# Interface changes in an antibody Fv against a GIY-YIG domain-containing protein

Target, a bacterial GIY-YIG domain-containing protein: MERRSHVYMLASRRNGTLYTGSTIDLARRIYEHRTGAMPGFTRDYGVTMLVWYEEYPRINDARIREYAIKRWRRAWKLALIEAFNPARRDLYEELGF

Starting Fv, with heavy (HC) and light (LC) chains each numbered sequentially: VH: QVQLVQSGAEVKKPGASVKVSCKASGYTFTRHYIHWVRQAPGQGLEWMGYINPRDGETKYHQNFKDRVTMTRDTSISTAYMELSRLRSDDTAVYYCARDGDSYPGEGGLAYWGQGTTVTVSS VL: DIVMSQSPSSLSASVGDRVTITCKSSQSIYNSIYRKNLLAWYQQKPGKSPKLLIYWASTRESGVPDRFSGSGSGTDFTLTISSLQPEDFATYYCQQGDKGKTFGQGTKLEIK

Co-folded model of the target and the binder:
């Protein structure tokens, strides 16, 4: 049985403040961000719009990628989002409901 | 224990509006979306949309987008659905519902209010 | 919208019978992030709210008797009641949750 892990980026609805995280359950994690179940930066600043994600077989690979992306310049993060989601849509709808 | 208690039955004339309430208890109100589903007499279930009680974000089914407004008051753990420009085919039982505890979002609608009958007649 | 079609519209059966209700979606409702088919089954008795029986096509909700089971994938789904009981007399609905929510038109189960 293959587990699916993700690295993801959230954006605010203004100024494009970005947050990077990783998870073994993307749908549940985004739900938690959007309902304020996770104290911290995303709750405090309303950073809840899912704009990018990338799938990995293992959580350790996702964590390595997450840590790398967190150190990137903002311009590099925006380029990744632009290639993946040029319309800058909230991808939450692709998770089902 | 989770409970959703809805306001009482309403009788309305065509062209009016109705606002149905759904009071939640037994859980943290802002941690779960509230969905609205209606059922016309002798018919099936029709999803109308949802609200995120934390920030008020909504999504409406296209059939209701122009006439429905979903709101909430977190101080009293209550969600509201208002449907305007009522017509006779809006006669239905209106339900609020919440997702399950094990898989929020897509584990199905595990908790339901008792329903509110809205009758639209001239 | 994803259209959900149930079959049959109604049926009559006796206590103890094995009953099968089918549900077909107009497109696949397999969600690759959940790795599940986002299909639920509900039971509704006259004058009552719907009761969730099955989610993710085959996972029984807590408190639902073992005689209820769900199966299928992609577009074709089945609810089975292995030994019908008097309290199972109800209308059954399937529901997709992959893109919005859409319910089937219902299957009314009557006891002969």
């Amino acid at each position: 049985m293959e587990r699916r892990s993700h690295v993801y980026m959230l954006a605010s609805r203004r100024n494009g403040t970005l947050y990077t995280g990783s998870t073994i359950d993307l749908a549940r994690r985004i739900y938690e961000h959007r309902t304020g179940a996770m104290p911290g930066f995303t709750r405090d600043y309303g950073v809840t719009m899912l704009v990018w994600y990338e799938e990995y077989p293992r959580i350790n690979d996702a964590r390595i990628r997450e840590y790398a992306i967190k150190r990137w310049r903002r311009a590099w993060k925006l380029a990744l989002i632009e290639a993946f989601n040029p319309a800058r849509r909230d991808l939450y709808e692709e998770l089902g409901f | 224990q989770v409970q959703l208690v809805q306001s009482g039955a309403e009788v309305k004339k065509p062209g009016a509006s109705v606002k149905v309430s759904c009071k939640a208890s037994g859980y943290t109100f802002t941690r779960h979306y509230i969905h609205w589903v209606r059922q016309a007499p002798g018919q099936g279930l029709e999803w109308m949309g949802y609200i995120n009680p934390r920030d008020g974000e909504t999504k409406y089914h296209q059939n209701f987008k122009d006439r429905v407004t979903m709101t909430r008051d977190t101080s009293i753990s209550t969600a509201y659905m208002e449907l305007s420009r009522l017509r006779s085919d809006d006669t239905a039982v209106y339900y609020c519902a919440r997702d399950g505890d094990s898989y929020p979002g897509e584990g199905g609608l595990a908790y339901w209010g008792q329903g509110t009958t809205v009758t639209v007649s001239s | 919208d994803i259209v959900m079609s149930q079959s049959p519209s109604s049926l009559s059966a006796s206590v103890g019978d094995r009953v099968t209700i089918t549900c077909k979606s107009s497109q696949s409702i397999y969600n690759s992030i959940y790795r599940k088919n986002l299909l639920a089954w509900y039971q509704q008795k006259p004058g009552k709210s719907p009761k969730l029986l099955i989610y993710w096509a085959s996972t029984r909700e807590s408190g639902v008797p073992d005689r209820f089971s769900g199966s299928g994938s992609g577009t074709d789904f089945t609810l089975t009641i292995s030994s019908l009981q008097p309290e199972d007399f109800a209308t059954y609905y399937c529901q997709q949750g992959d893109k919005g929510k859409t319910f089937g038109q219902g299957t009314k189960l009557e006891i002969k």

All structures and binding effects described here were computed, not measured.

## HC R54H and HC E106D

Together, HC R54H and E106D were predicted to be helpful, and this mutant became the template for further changes. In CDR-H2, His54 still lay against target Thr35 and Gly36 but lost arginine's hydrogen bond to the target Arg34 backbone. In CDR-H3, the shorter Asp106 gave up contact with target Gly96 and Phe97. These losses did not explain the gain.

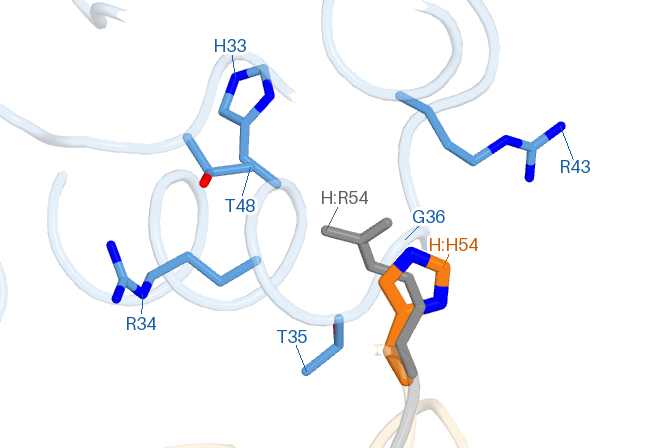
HC R54H (old side chain gray, new orange) with target Arg34, Thr35 and Gly36 (blue). Throughout, dashed lines are the polar contacts of just the one model drawn; the discussion ignores those that don't recur across predictions.

## LC I33L and LC G97L

Pairing LC I33L with G97L was predicted to be harmful. In CDR-L1, Ile33 had touched target Leu26, Tyr53 and Leu95, whereas leucine reached only Leu95. In CDR-L3, Leu97 lost glycine's faint contact with target Gly96.

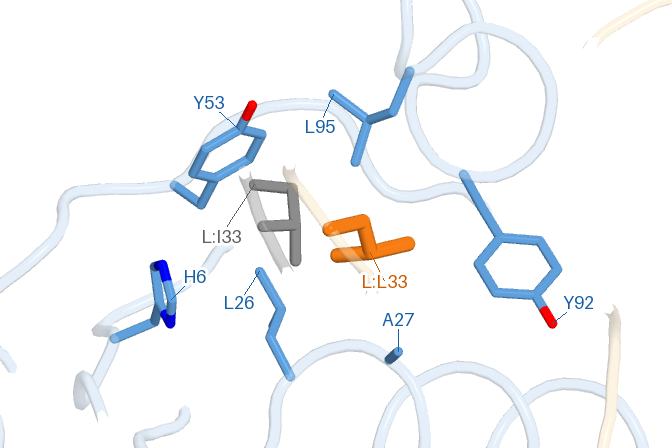
LC I33L with target Leu26, Tyr53 and Leu95.

## HC D99I and LC I33L

HC D99I with LC I33L was predicted to be harmless but no better, and was not kept. In CDR-H3, Ile99 replaced a hydrogen bond to target Tyr31 with nonpolar contact, while HC His32 gained a bond to that tyrosine. This time LC Leu33 retained isoleucine's partners and added target His6, hinting that LC G97L had been the earlier liability.

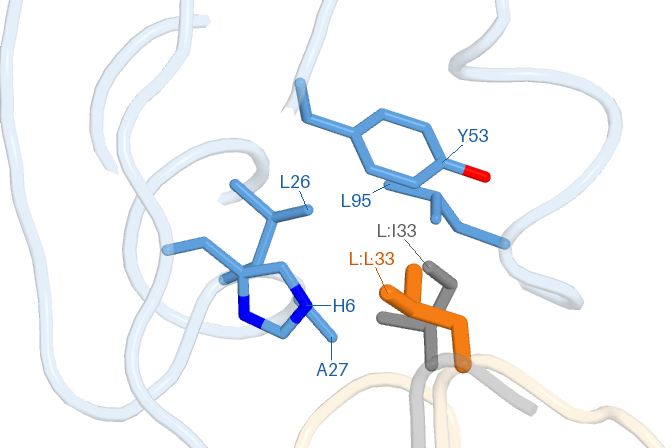
LC I33L with target His6, Leu26, Tyr53 and Leu95.

## HC P104D

The CDR-H3 change HC P104D was predicted to be very harmful. Proline had rested against target Tyr31, and the mutant could not be placed reliably on the target. A carboxylate probably substituted poorly for a rigid, nonpolar ring.

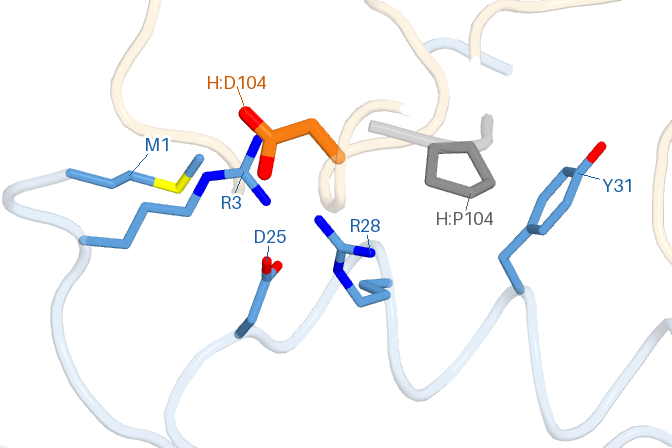
HC P104D, overlaid on the template's pose, with target Asp25, Arg28 and Tyr31.

## HC D99P and LC R35K

Combining HC D99P and LC R35K was predicted to be helpful, and both entered the template. HC Pro99 only grazed target Tyr31, but HC His32 took over the hydrogen bond, and HC Pro104 gained contact with target Arg28. In CDR-L1, Lys35 kept the salt bridge to target Glu55 and touched target Glu2 and Arg4, without arginine's close approach of like charge to Arg4. Loop stiffening or reduced repulsion may have contributed.

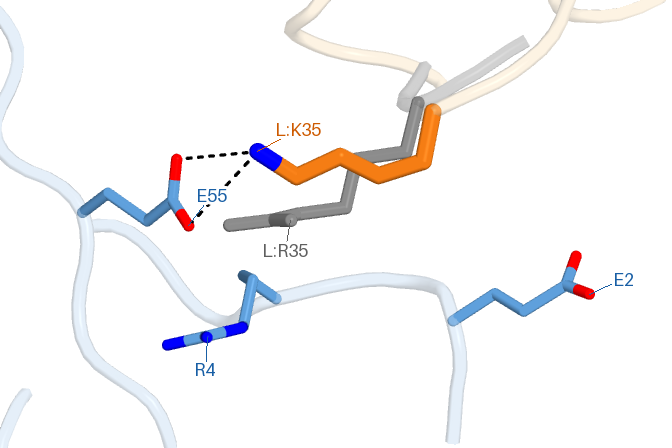
LC R35K with target Glu2, Arg4 and Glu55.

## HC N52Y

HC N52Y was predicted to be severely harmful. Asn52, in CDR-H2, had hydrogen-bonded to the target Arg34 backbone. Tyrosine gave no dependable binding arrangement, perhaps because its ring could not reproduce that short link.

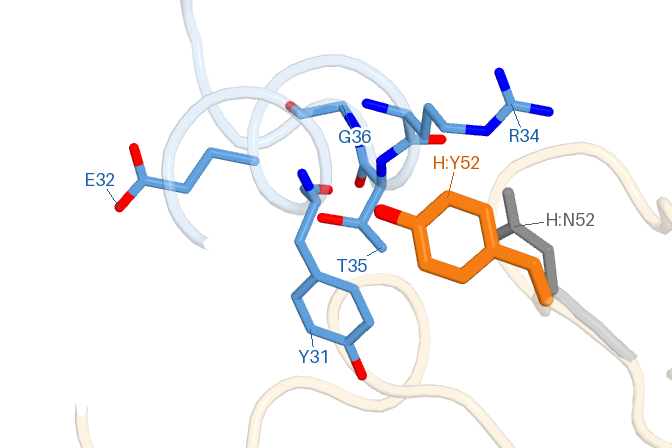
HC N52Y, overlaid on the template's pose, with target Arg34 and Thr35.

## HC R31Q

In CDR-H1, HC R31Q was predicted to be harmful. Arginine and glutamine both touched target Ala37, so the contacts left the result unexplained.

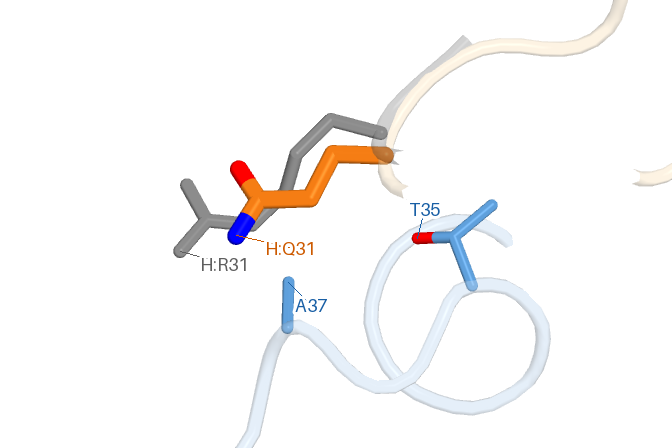
HC R31Q with target Thr35 and Ala37.

## LC K101Y

LC K101Y, in CDR-L3, was predicted to be very harmful. Lysine had only brushed target Gly96 and Phe97, while tyrosine settled against Phe97. However, hydrogen bonds from HC Tyr50 to target Tyr92 and from the HC Ser102 backbone to target Arg28 disappeared, suggesting that the ring disturbed the wider interface.

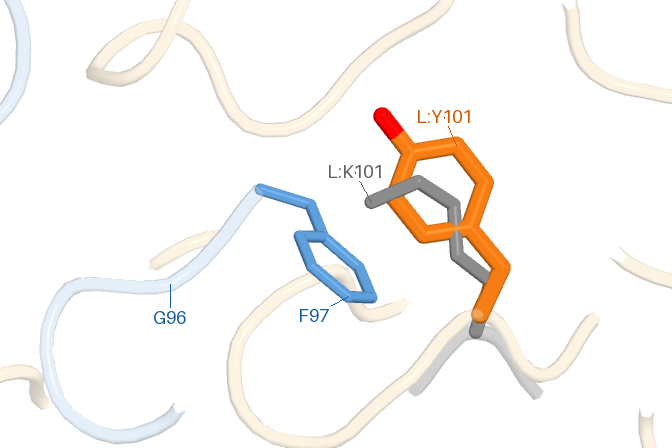
LC K101Y with target Gly96 and Phe97.

## HC H54R and HC P104L

The reversion HC H54R, combined with P104L, was predicted to be highly harmful. HC Arg54 gained hydrogen bonds to the target backbone at Arg34 and Arg43, but HC Leu104 exchanged target Arg28 and Tyr31 for a glancing contact with Asp25. HC Tyr33 also lost target Phe97, and HC Ser102 lost target Arg28. The added bonds apparently could not compensate.

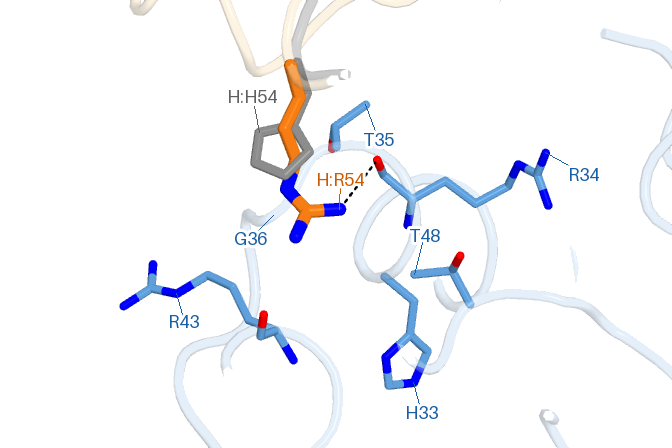
HC H54R with target Arg34, Thr35, Gly36 and Arg43.

## HC N52H and HC D55V

Two CDR-H2 changes, HC N52H and D55V, were jointly predicted to be very harmful. No reliable complex emerged. HC Asp55 had lacked a stable target partner, so losing the bond from HC Asn52 to target Arg34 seemed the likelier cause.

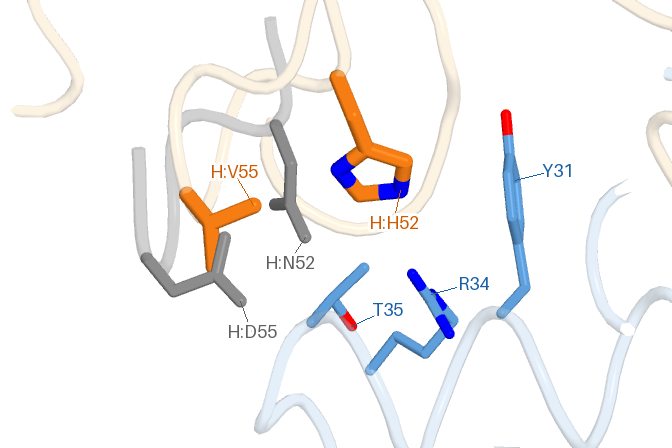
HC N52H and D55V with target Tyr31, Arg34 and Thr35.

## HC P104L

Alone, HC P104L was predicted to be harmful. Leucine kept contact with target Arg28 and Tyr31, so proline's advantage may have been its constrained backbone. The penalty was smaller than with HC H54R added, suggesting that histidine suited that position better.

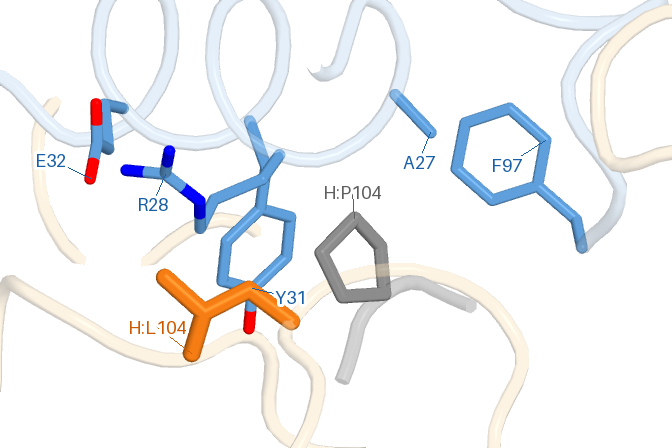
HC P104L with target Arg28 and Tyr31.

## HC P104L and LC K35R

HC P104L plus the reversion LC K35R was predicted to be harmful. HC Leu104 again touched target Arg28 and Tyr31. LC Arg35 kept the bridge to target Glu55 but returned positive charge close to target Arg4. Because P104L alone fared similarly, any cost of the reversion was unclear.

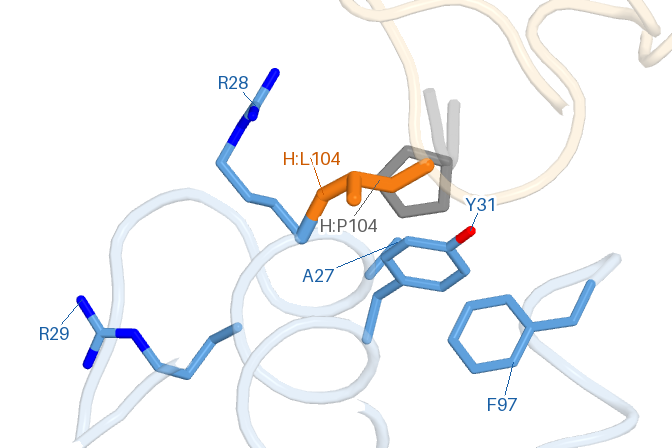
HC P104L with target Ala27, Arg28 and Tyr31.

## HC N52D

HC N52D was predicted to be severely harmful. The mutant's position on the target became uncertain. Aspartate matches asparagine in size but lacks its amide donor, so the hydrogen bond to the target Arg34 backbone probably mattered beyond simple fit.

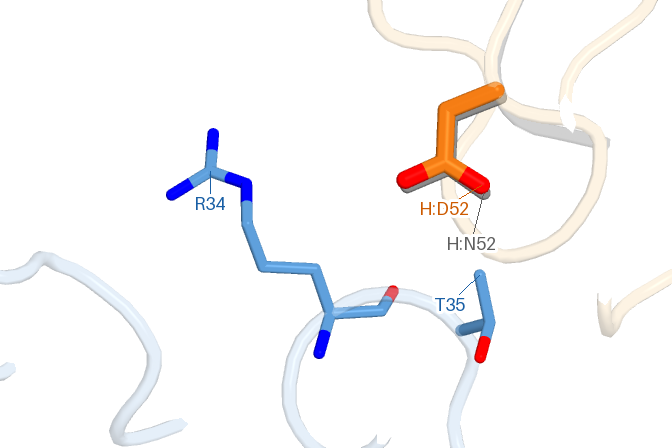
HC N52D, overlaid on the template's pose, with target Arg34 and Thr35.

## LC D98G

The CDR-L3 change LC D98G was predicted to be harmful. Glycine lost aspartate's marginal contacts with target Glu93 and Gly96. Although HC Glu57 gained a salt bridge to target Arg13, HC Tyr33, Tyr50 and Pro104 lost target Phe97, Tyr92 and Arg28, respectively. A looser loop may have shifted the fit.

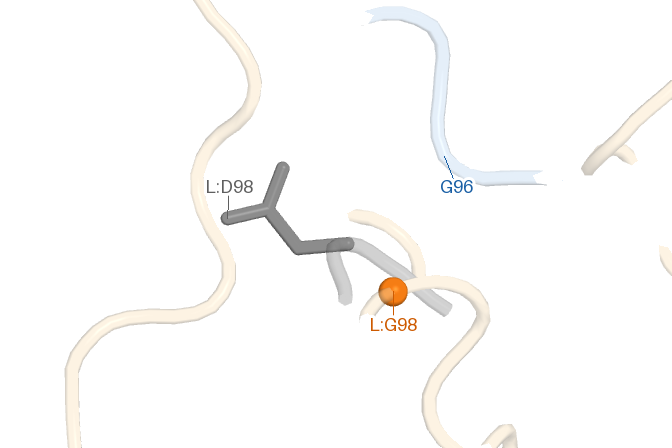
LC D98G with target Gly96.

## HC Y33H and LC I33T

Introducing HC Y33H with LC I33T was predicted to be very harmful. No trustworthy arrangement was found. In CDR-H1, Tyr33 had engaged target Tyr31, Arg34, Thr35 and Phe97, while LC Ile33 had covered target Leu26, Tyr53 and Leu95. Both replacements were smaller and more polar, and either could have been responsible.

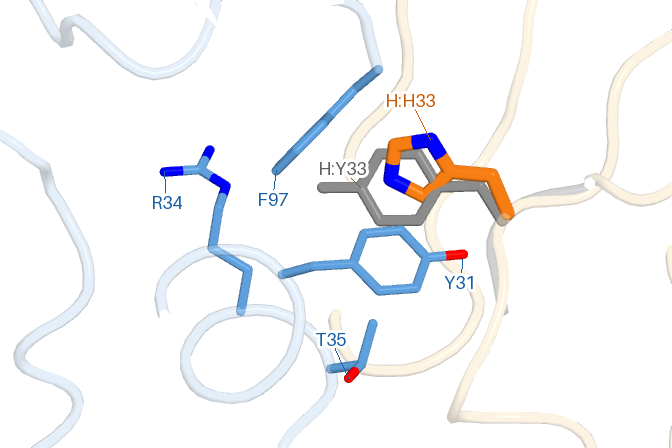
HC Y33H, overlaid on the template's pose, with target Tyr31, Arg34, Thr35 and Phe97.

## HC Y50K and HC P104K

As a pair, HC Y50K and P104K were predicted to be highly harmful. In CDR-H2, Tyr50 had hydrogen-bonded to target Tyr92 and leaned on target Phe97; lysine instead touched Tyr92 and bonded to the Phe97 backbone. HC Lys104 lost target Arg28 and Tyr31, possibly repelled by the arginine, though neither change was tested alone.

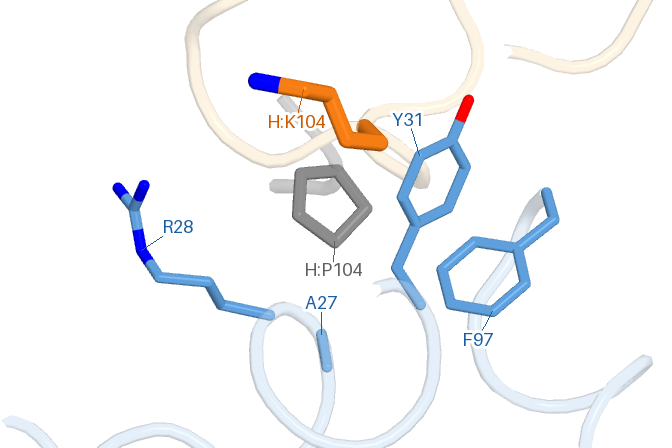
HC P104K with target Arg28 and Tyr31.

## LC Y34T

LC Y34T, in CDR-L1, was predicted to be helpful and was retained. Threonine still touched target Leu95 but lost tyrosine's hydrogen bond to its backbone and the contact with target Ala27. Elsewhere, HC Arg31, Tyr33 and framework Trp47 gained target Gly36, Tyr92 and Phe97, respectively, while HC Tyr33, HC Tyr50 and LC Ile33 lost target Phe97, Tyr92 and Leu26. The smaller side chain may have let the Fv settle differently.

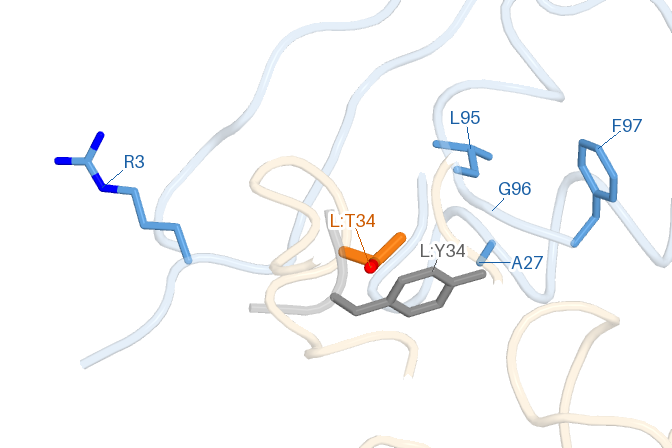
LC Y34T with target Ala27 and Leu95.

## HC R54H, D99P and E106D with LC Y34T and R35K

The best design carried these five changes and was predicted to be far better than the starting Fv: VH: QVQLVQSGAEVKKPGASVKVSCKASGYTFTRHYIHWVRQAPGQGLEWMGYINPHDGETKYHQNFKDRVTMTRDTSISTAYMELSRLRSDDTAVYYCARPGDSYPGDGGLAYWGQGTTVTVSS VL: DIVMSQSPSSLSASVGDRVTITCKSSQSIYNSITKKNLLAWYQQKPGKSPKLLIYWASTRESGVPDRFSGSGSGTDFTLTISSLQPEDFATYYCQQGDKGKTFGQGTKLEIK

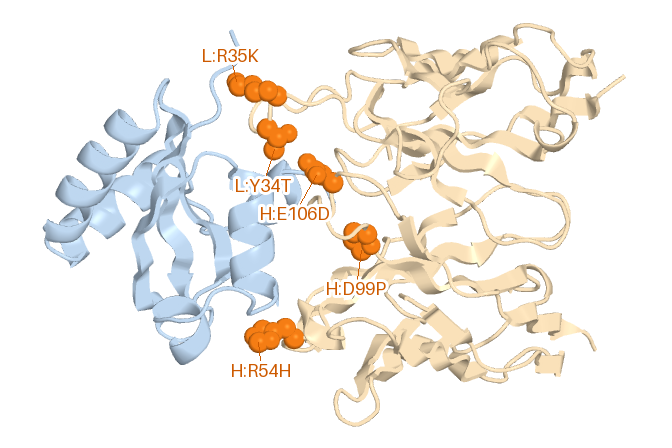
The final complex, with the target pale blue, the Fv pale orange and changed side chains as orange spheres.

Around target Arg28, Tyr31 and Arg34, the predictions favored a rigid proline at HC 104 and a small hydrogen-bonding amide at HC 52; every replacement at either fared worse. Aromatic HC Tyr33, Trp47 and Tyr50 together covered target Tyr31, Tyr92 and Phe97, and nonpolar LC Ile33 met target Tyr53 and Leu95, although none was tested singly. Single changes supported keeping HC Arg31, LC Asp98 and LC Lys101, and choosing compact threonine over tyrosine at LC 34. HC His54 with Asp106, and HC Pro99 with LC Lys35 opposite target Glu55, were favored as pairs.

The predictions argued against charge or leucine at HC 104, a ring or acid at HC 52, tyrosine at LC 101 and glycine at LC 98. Preserving the fit across both chains appeared to matter more than adding a local contact.